Interviewer: The target is a peptidase M10 metallopeptidase domain-containing protein from the Terrabacteria group.

Target sequence: MKRLLRTLAAGAALSAVAAAPAAASHSWNNYHWARTANPFTLQVGDNVLGDWDTHLRTANGDWSASAVMDTPTVPGTSNRRCSMTAGTAQVCNAKYGNNGWLGLASINLSGSHIMQASAKMNDTYFAGATYNNPNEKLHVMCQEIGHTFGLGHTSEDGSSQNTCMDYFSNTGTAATSTTSTHPNQHDYDQLAAIYSHTDSMSTLASSPATSAGMAGRSDARAYRTQRTDRGNHSEIMEHFSDGTTRITDVLWADGPRPTVDRG

Starting nanobody sequence: DVQLVESGGGLVQAGGSLRLSCAASGFTSNTRIMYWGRQAPGKGREWVSGIAWKSGSTAYASSVKGRFTISRDNAKNTLYLQMNNLKPEDTALYYCARTDRSPYYTKEYWGQGTQVTVSS

Designer: All the structures and binding outcomes here are computed predictions, not measurements.

Interviewer: Does I33T+K54R favour binding or disfavour it?

Designer: It favours predicted binding, and both changes carry forward. In CDR1, the smaller Thr33 still rests against target Ala67 but gives up Pro39. CDR2 position 54 has no steady contact before or after, while binder Arg32 gains hydrogen bonds to the target backbone at Ser66 and Met69. Neither change can take the credit alone.

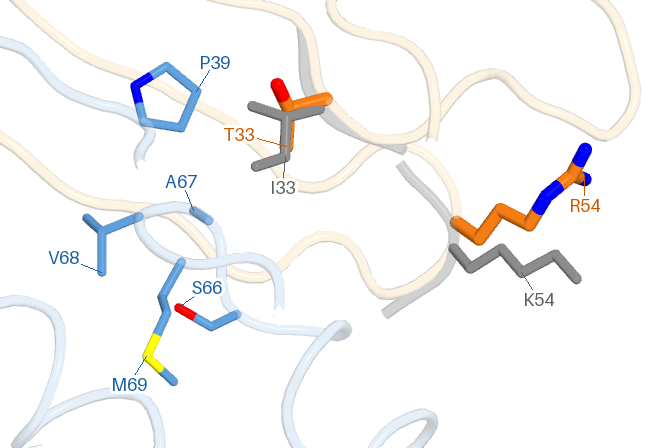
I33T+K54R with target Pro39, Ser66, Ala67 and Met69, showing old side chains in gray, new ones in orange and target residues in blue. Dashes in these pictures mark polar contacts in a single prediction; the discussion ignores those that don't recur across predictions.

Interviewer: Does Y35R+A59V+Y104L make the binder–target association less stable?

Designer: Yes, far less stable in the prediction, so it is dropped. Binder Tyr35 normally meets target Pro39, Ala59 meets target Ala192, and Tyr104 lies against target Gln43, Val74 and Pro208. No reliable pose emerges afterwards. Charge or altered shape may suit these largely nonpolar contacts poorly.

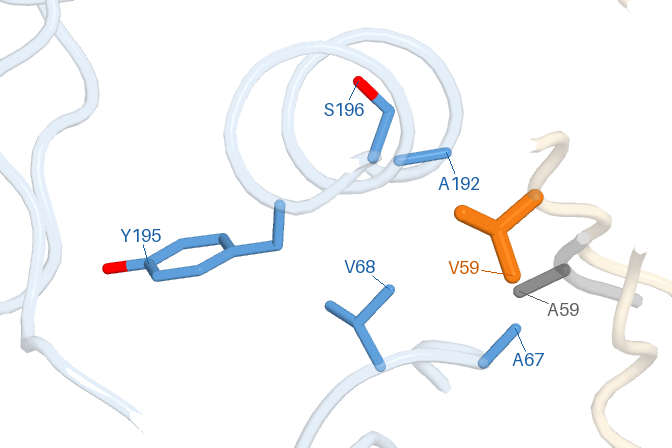
A59V with target Val68, Ala192 and Tyr195.

Interviewer: M34L+S102D+P103E+Y104M would impair recognition of the target. True?

Designer: Not true; predicted recognition improves, making this the best design so far. In CDR3, flexible Met104 keeps target Val74 and Pro208 and trades Gln43 for Pro75. Binder Leu34 and Asp102 have no steady contact, and Glu103 only grazes target Pro72. Elsewhere, binder Arg101 gains a salt bridge to target Asp70, and Ala52 and Ser57 settle against target Ser66 and Tyr188. These gains may outweigh contacts lost by binder Thr99 and Thr106.

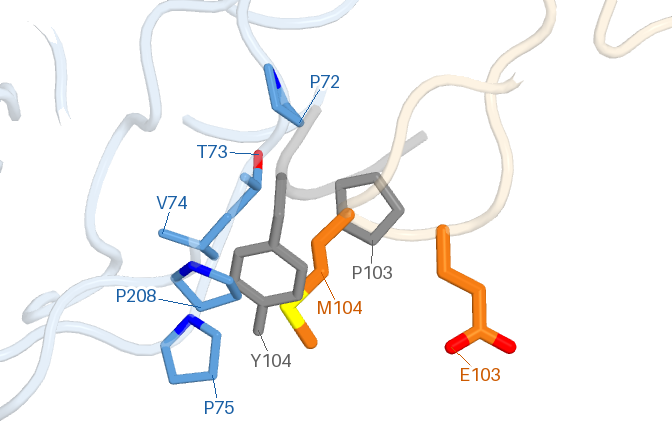
P103E+Y104M with target Pro72, Val74, Pro75 and Pro208.

Interviewer: Is binding favoured or disfavoured by S57I+T58L+R101H+T106R?

Designer: Strongly disfavoured, the prediction says, with no dependable pose. The changes touch binder Ser57 on target Tyr188, Thr106's hydrogen bond to target Thr41, and Arg101's salt bridge to target Asp70. Shorter, mostly neutral histidine is probably a poor substitute in that bridge, though its effect isn't isolated.

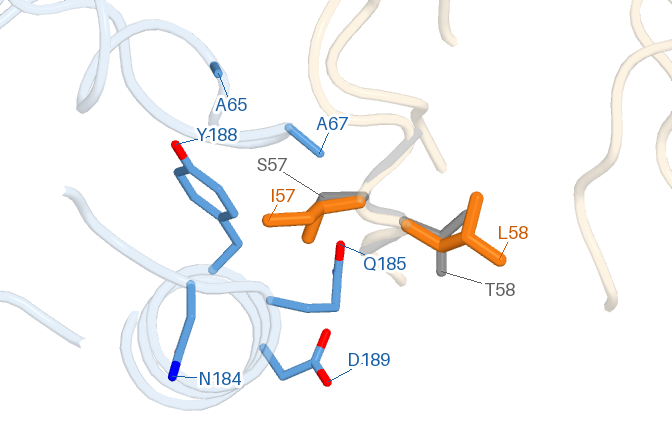
S57I+T58L with target Ala67, Gln185 and Tyr188.

Interviewer: Does G50K+A52N+A59V destabilise the association?

Designer: Yes, modelled stability falls sharply, and the binder cannot be placed with confidence. These small CDR2 residues sit close to the target: Gly50 brushes target Ala67, Ala52 meets target Ser66 and Ala67, and Ala59 meets target Ala192. I infer that there is little room for larger side chains.

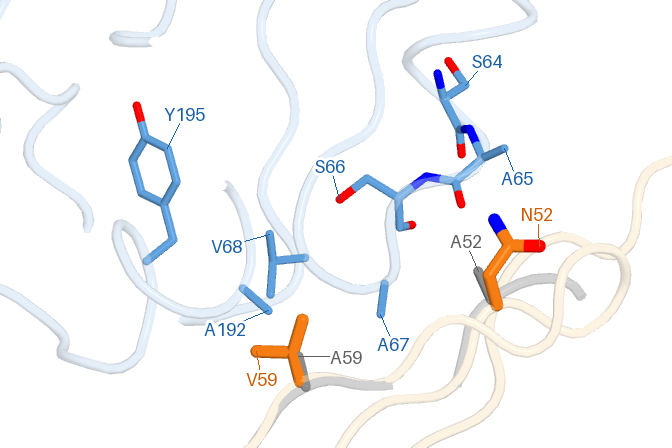
A52N+A59V with target Ser66, Ala67 and Ala192.

Interviewer: R32K+A59G+R101K+T106I would impair recognition. True?

Designer: True, predicted recognition is severely impaired. Binder Arg32 and Arg101 both pair with target Asp70 beforehand. The candidate sits differently, with Lys101 pairing with target Asp219 and Ile106 against target Ile236. Lysine keeps the charge but lacks arginine's broad hydrogen-bonding group, which may matter, as may the other changes.

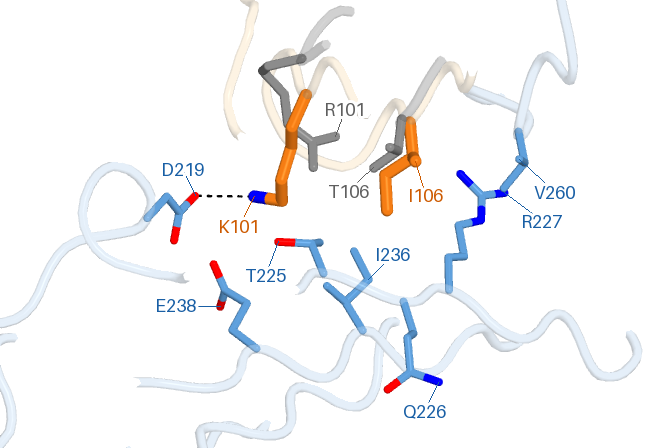
R101K+T106I with target Asp219 and Ile236.

Interviewer: Does W53V+M104Y+E108H favour binding or disfavour it?

Designer: It favours computed binding and becomes the best design so far. In CDR3, His108 reaches target Pro39, whereas the glutamate had no steady partner; a ring can lie well against proline. Tyr104 holds target Val74 and Pro75 but leaves Pro208, and binder position 53 stays out of contact. Binder Arg101 and Thr106 gain hydrogen bonds to target Ser64 and Asp70, respectively. The credit belongs to the set.

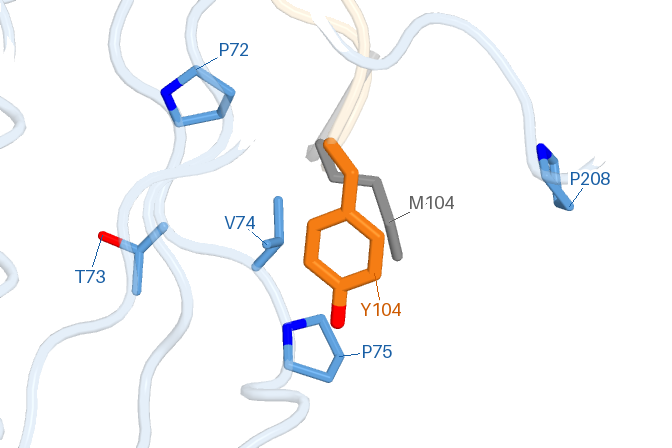
M104Y with target Val74, Pro75 and Pro208.

Interviewer: Does S55T+Y104G make the association less stable?

Designer: No, predicted stability is about the same, and the changes aren't kept. Thr55, like serine, hydrogen-bonds to the backbone of target Ala65 and leans on Tyr188. Gly104 loses the ring's contact with target Val74 and Pro75, but its backbone bonds to target Gln43, which may compensate.

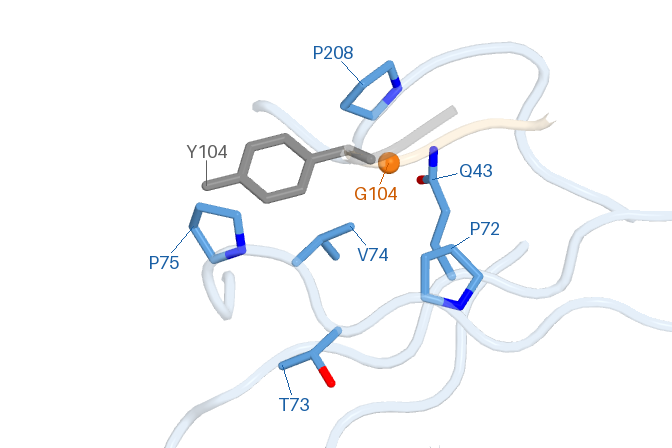
Y104G with target Gln43, Val74 and Pro75.

Interviewer: Y35L+R54T would impair recognition of the target. True?

Designer: True, recognition is expected to suffer. In the best design so far, binder Arg54 now forms a salt bridge with target Asp62, bonds to the Gly61 backbone and rests on Ala65. Short, neutral Thr54 does none of this. Leu35 also only skims target Pro39, where tyrosine sat against it. Either loss could contribute.

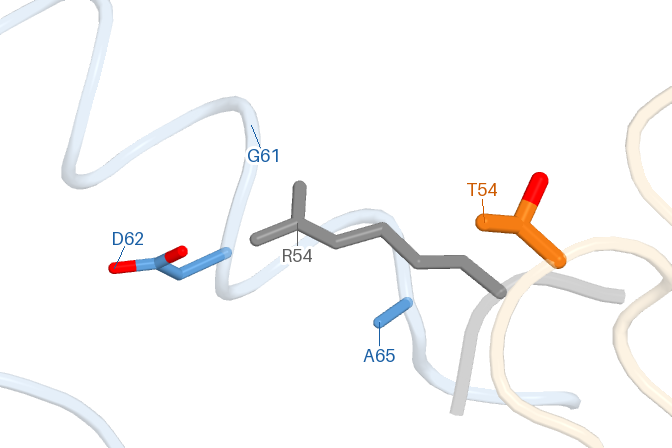
R54T with target Gly61, Asp62 and Ala65.

Interviewer: Does R32E+Y35K favour or disfavour binding?

Designer: It heavily disfavours predicted binding and leaves no trustworthy pose. Binder Arg32 by now only brushes target Ser64 and Asp70, but glutamate could repel that aspartate. Lys35 would also replace an aromatic ring with a charge beside nonpolar target Pro39.

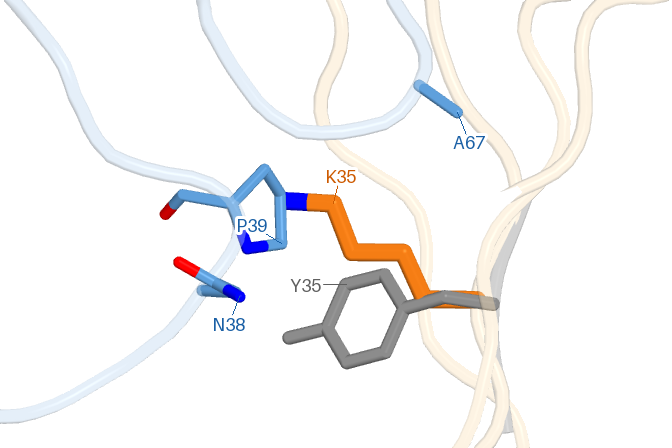
Y35K with target Asn38, Pro39 and Ala67.

Interviewer: Is the association less stable with R54I+H108R?

Designer: Yes, much less stable as modelled. Ile54 loses arginine's hold on the target helix at Gly61, Asp62 and Ala65. Arg108 swaps packing against target Pro39 for a hydrogen bond to its backbone, and binder Thr106 loses its bond to target Asp70. The new bond apparently cannot cover the losses.

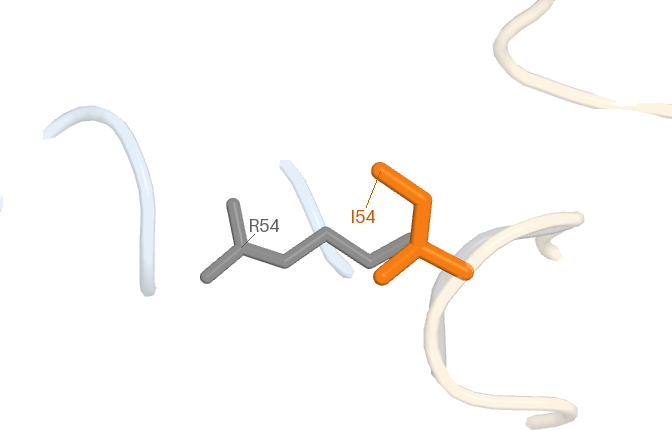
A close-up of R54I in the binder.

Interviewer: Y35W+I51F+R54Y would impair recognition. True?

Designer: True, and by a large predicted margin. Trp35 keeps contact with target Pro39, and Phe51, like isoleucine, hardly reaches target Ala67. The clearest difference is Tyr54, which has no steady partner and no positive charge for target Asp62. That is a plausible cause, though the added bulk may also count.

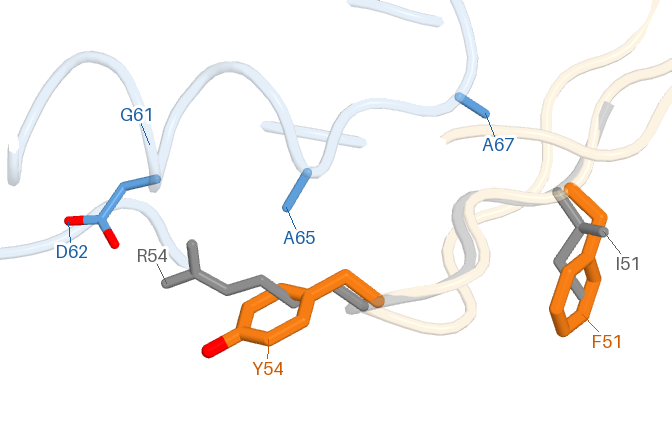
I51F+R54Y with target Gly61, Asp62, Ala65 and Ala67.

Interviewer: Does R32H+Y35M+Y104K favour binding or disfavour it?

Designer: It greatly disfavours computed binding. His32 bonds to the backbone of target Ser64 and Met35 still meets target Pro39, but Lys104 leaves target Val74 and Pro75. Binder Thr33, Ala52 and Arg101 lose packing too. Since glycine was tolerated at 104, ring loss alone seems an insufficient explanation; charge near that nonpolar patch, or the CDR1 changes, may matter.

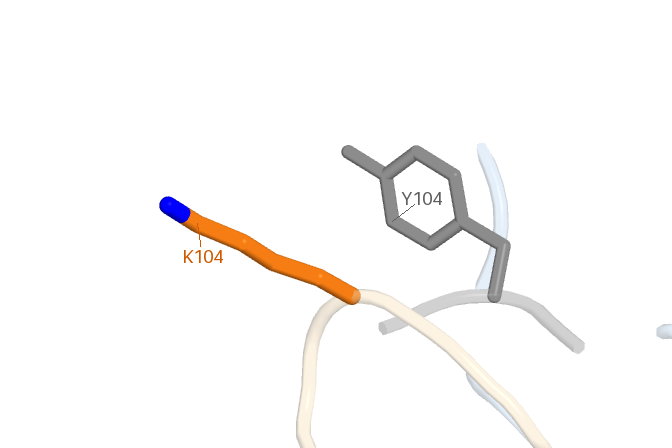
A close-up of Y104K in the binder.

Interviewer: Does R32I+A52F+T58F+A59Y make the association less stable?

Designer: Yes, it is predicted to be far less stable, with no convincing placement. Binder Arg32 and Thr58 have only glancing contacts to lose. Ala52, however, fits against target Ser66 and Ala67, and Ala59 against target Ala192, so aromatic rings there probably crowd the interface.

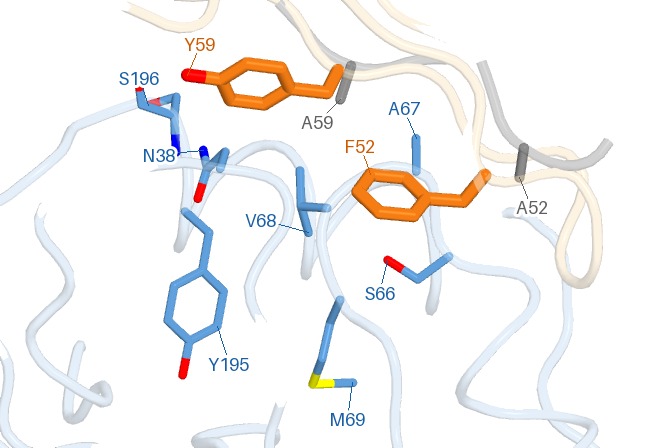
A52F+A59Y with target Ser66, Ala67, Val68 and Tyr195.

Interviewer: S29E+T33I+R54I would impair recognition. True?

Designer: True, modelled recognition is much poorer. The binder shifts, taking its residue 33 from target Ala67 to Val74 and Pro75, while His108 leaves target Pro39. Binder position 29 makes no steady contact either way. Ile54 again loses the link to target Asp62, which may help loosen the pose.

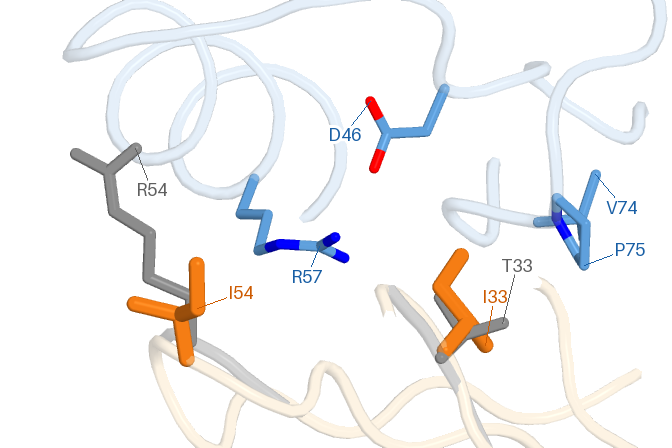
T33I+R54I with target Asp46, Arg57, Val74 and Pro75.

Interviewer: Is binding favoured or disfavoured by R54F+S55E+A59F?

Designer: Strongly disfavoured in the prediction, and the pose is too uncertain to read. The changes remove the charge that pairs with target Asp62, replace the serine bonded to target Ala65, and add bulk facing target Ala192. Any of these could be responsible.

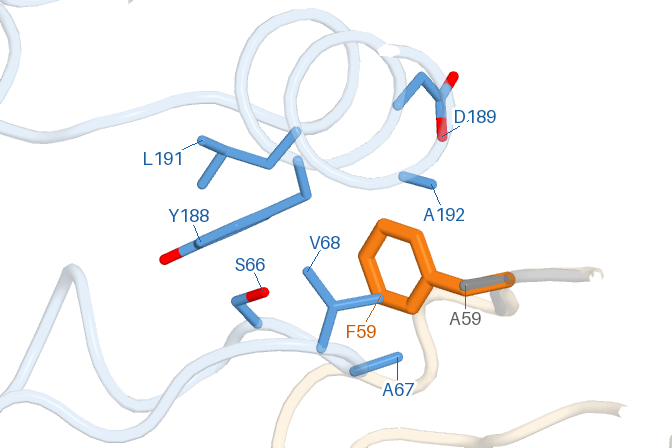
A59F with target Val68, Tyr188 and Ala192.

Interviewer: Which design is best overall?

Designer: The candidate that added W53V+M104Y+E108H. It has a confident modelled interface and is predicted to bind far better than the start. Its net changes are I33T+M34L+W53V+K54R+S102D+P103E+E108H.

Final sequence: DVQLVESGGGLVQAGGSLRLSCAASGFTSNTRTLYWGRQAPGKGREWVSGIAVRSGSTAYASSVKGRFTISRDNAKNTLYLQMNNLKPEDTALYYCARTDRDEYYTKHYWGQGTQVTVSS

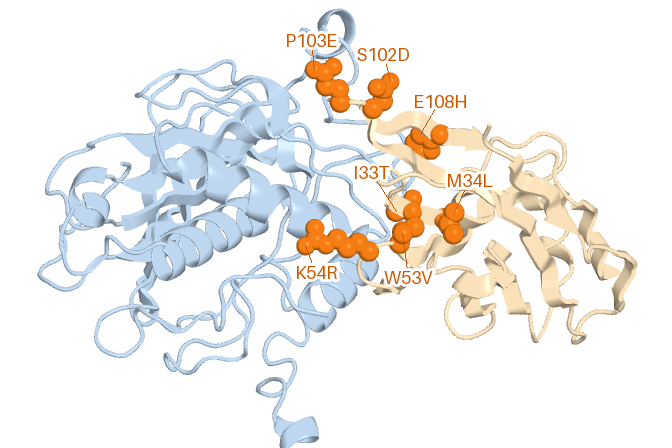
The final complex, with the target pale blue, the binder pale orange and side chains that differ from the start as orange spheres.

Interviewer: What does this target want from a binder?

Designer: The predictions favour arginines at binder positions 54 and 101, pairing with target Asp62 and Asp70. They favour small residues at 52 and 59, against target Ala67 and Ala192, and short hydroxyl side chains at 55, 57 and 106, bonding to target Ala65, Gln185 and Thr41, respectively. Binder Tyr35, Thr99 and His108 gather around target Pro39, while framework Trp47 covers target Asn38 and Val68. Binder Tyr104 suits target Val74 and Pro75, although glycine is tolerated alongside S55T.

The predictions argue against replacing either arginine, enlarging binder positions 50, 52 or 59, or putting positive charge at 35 or 104. Those changes all come with others, so each warning is an inference.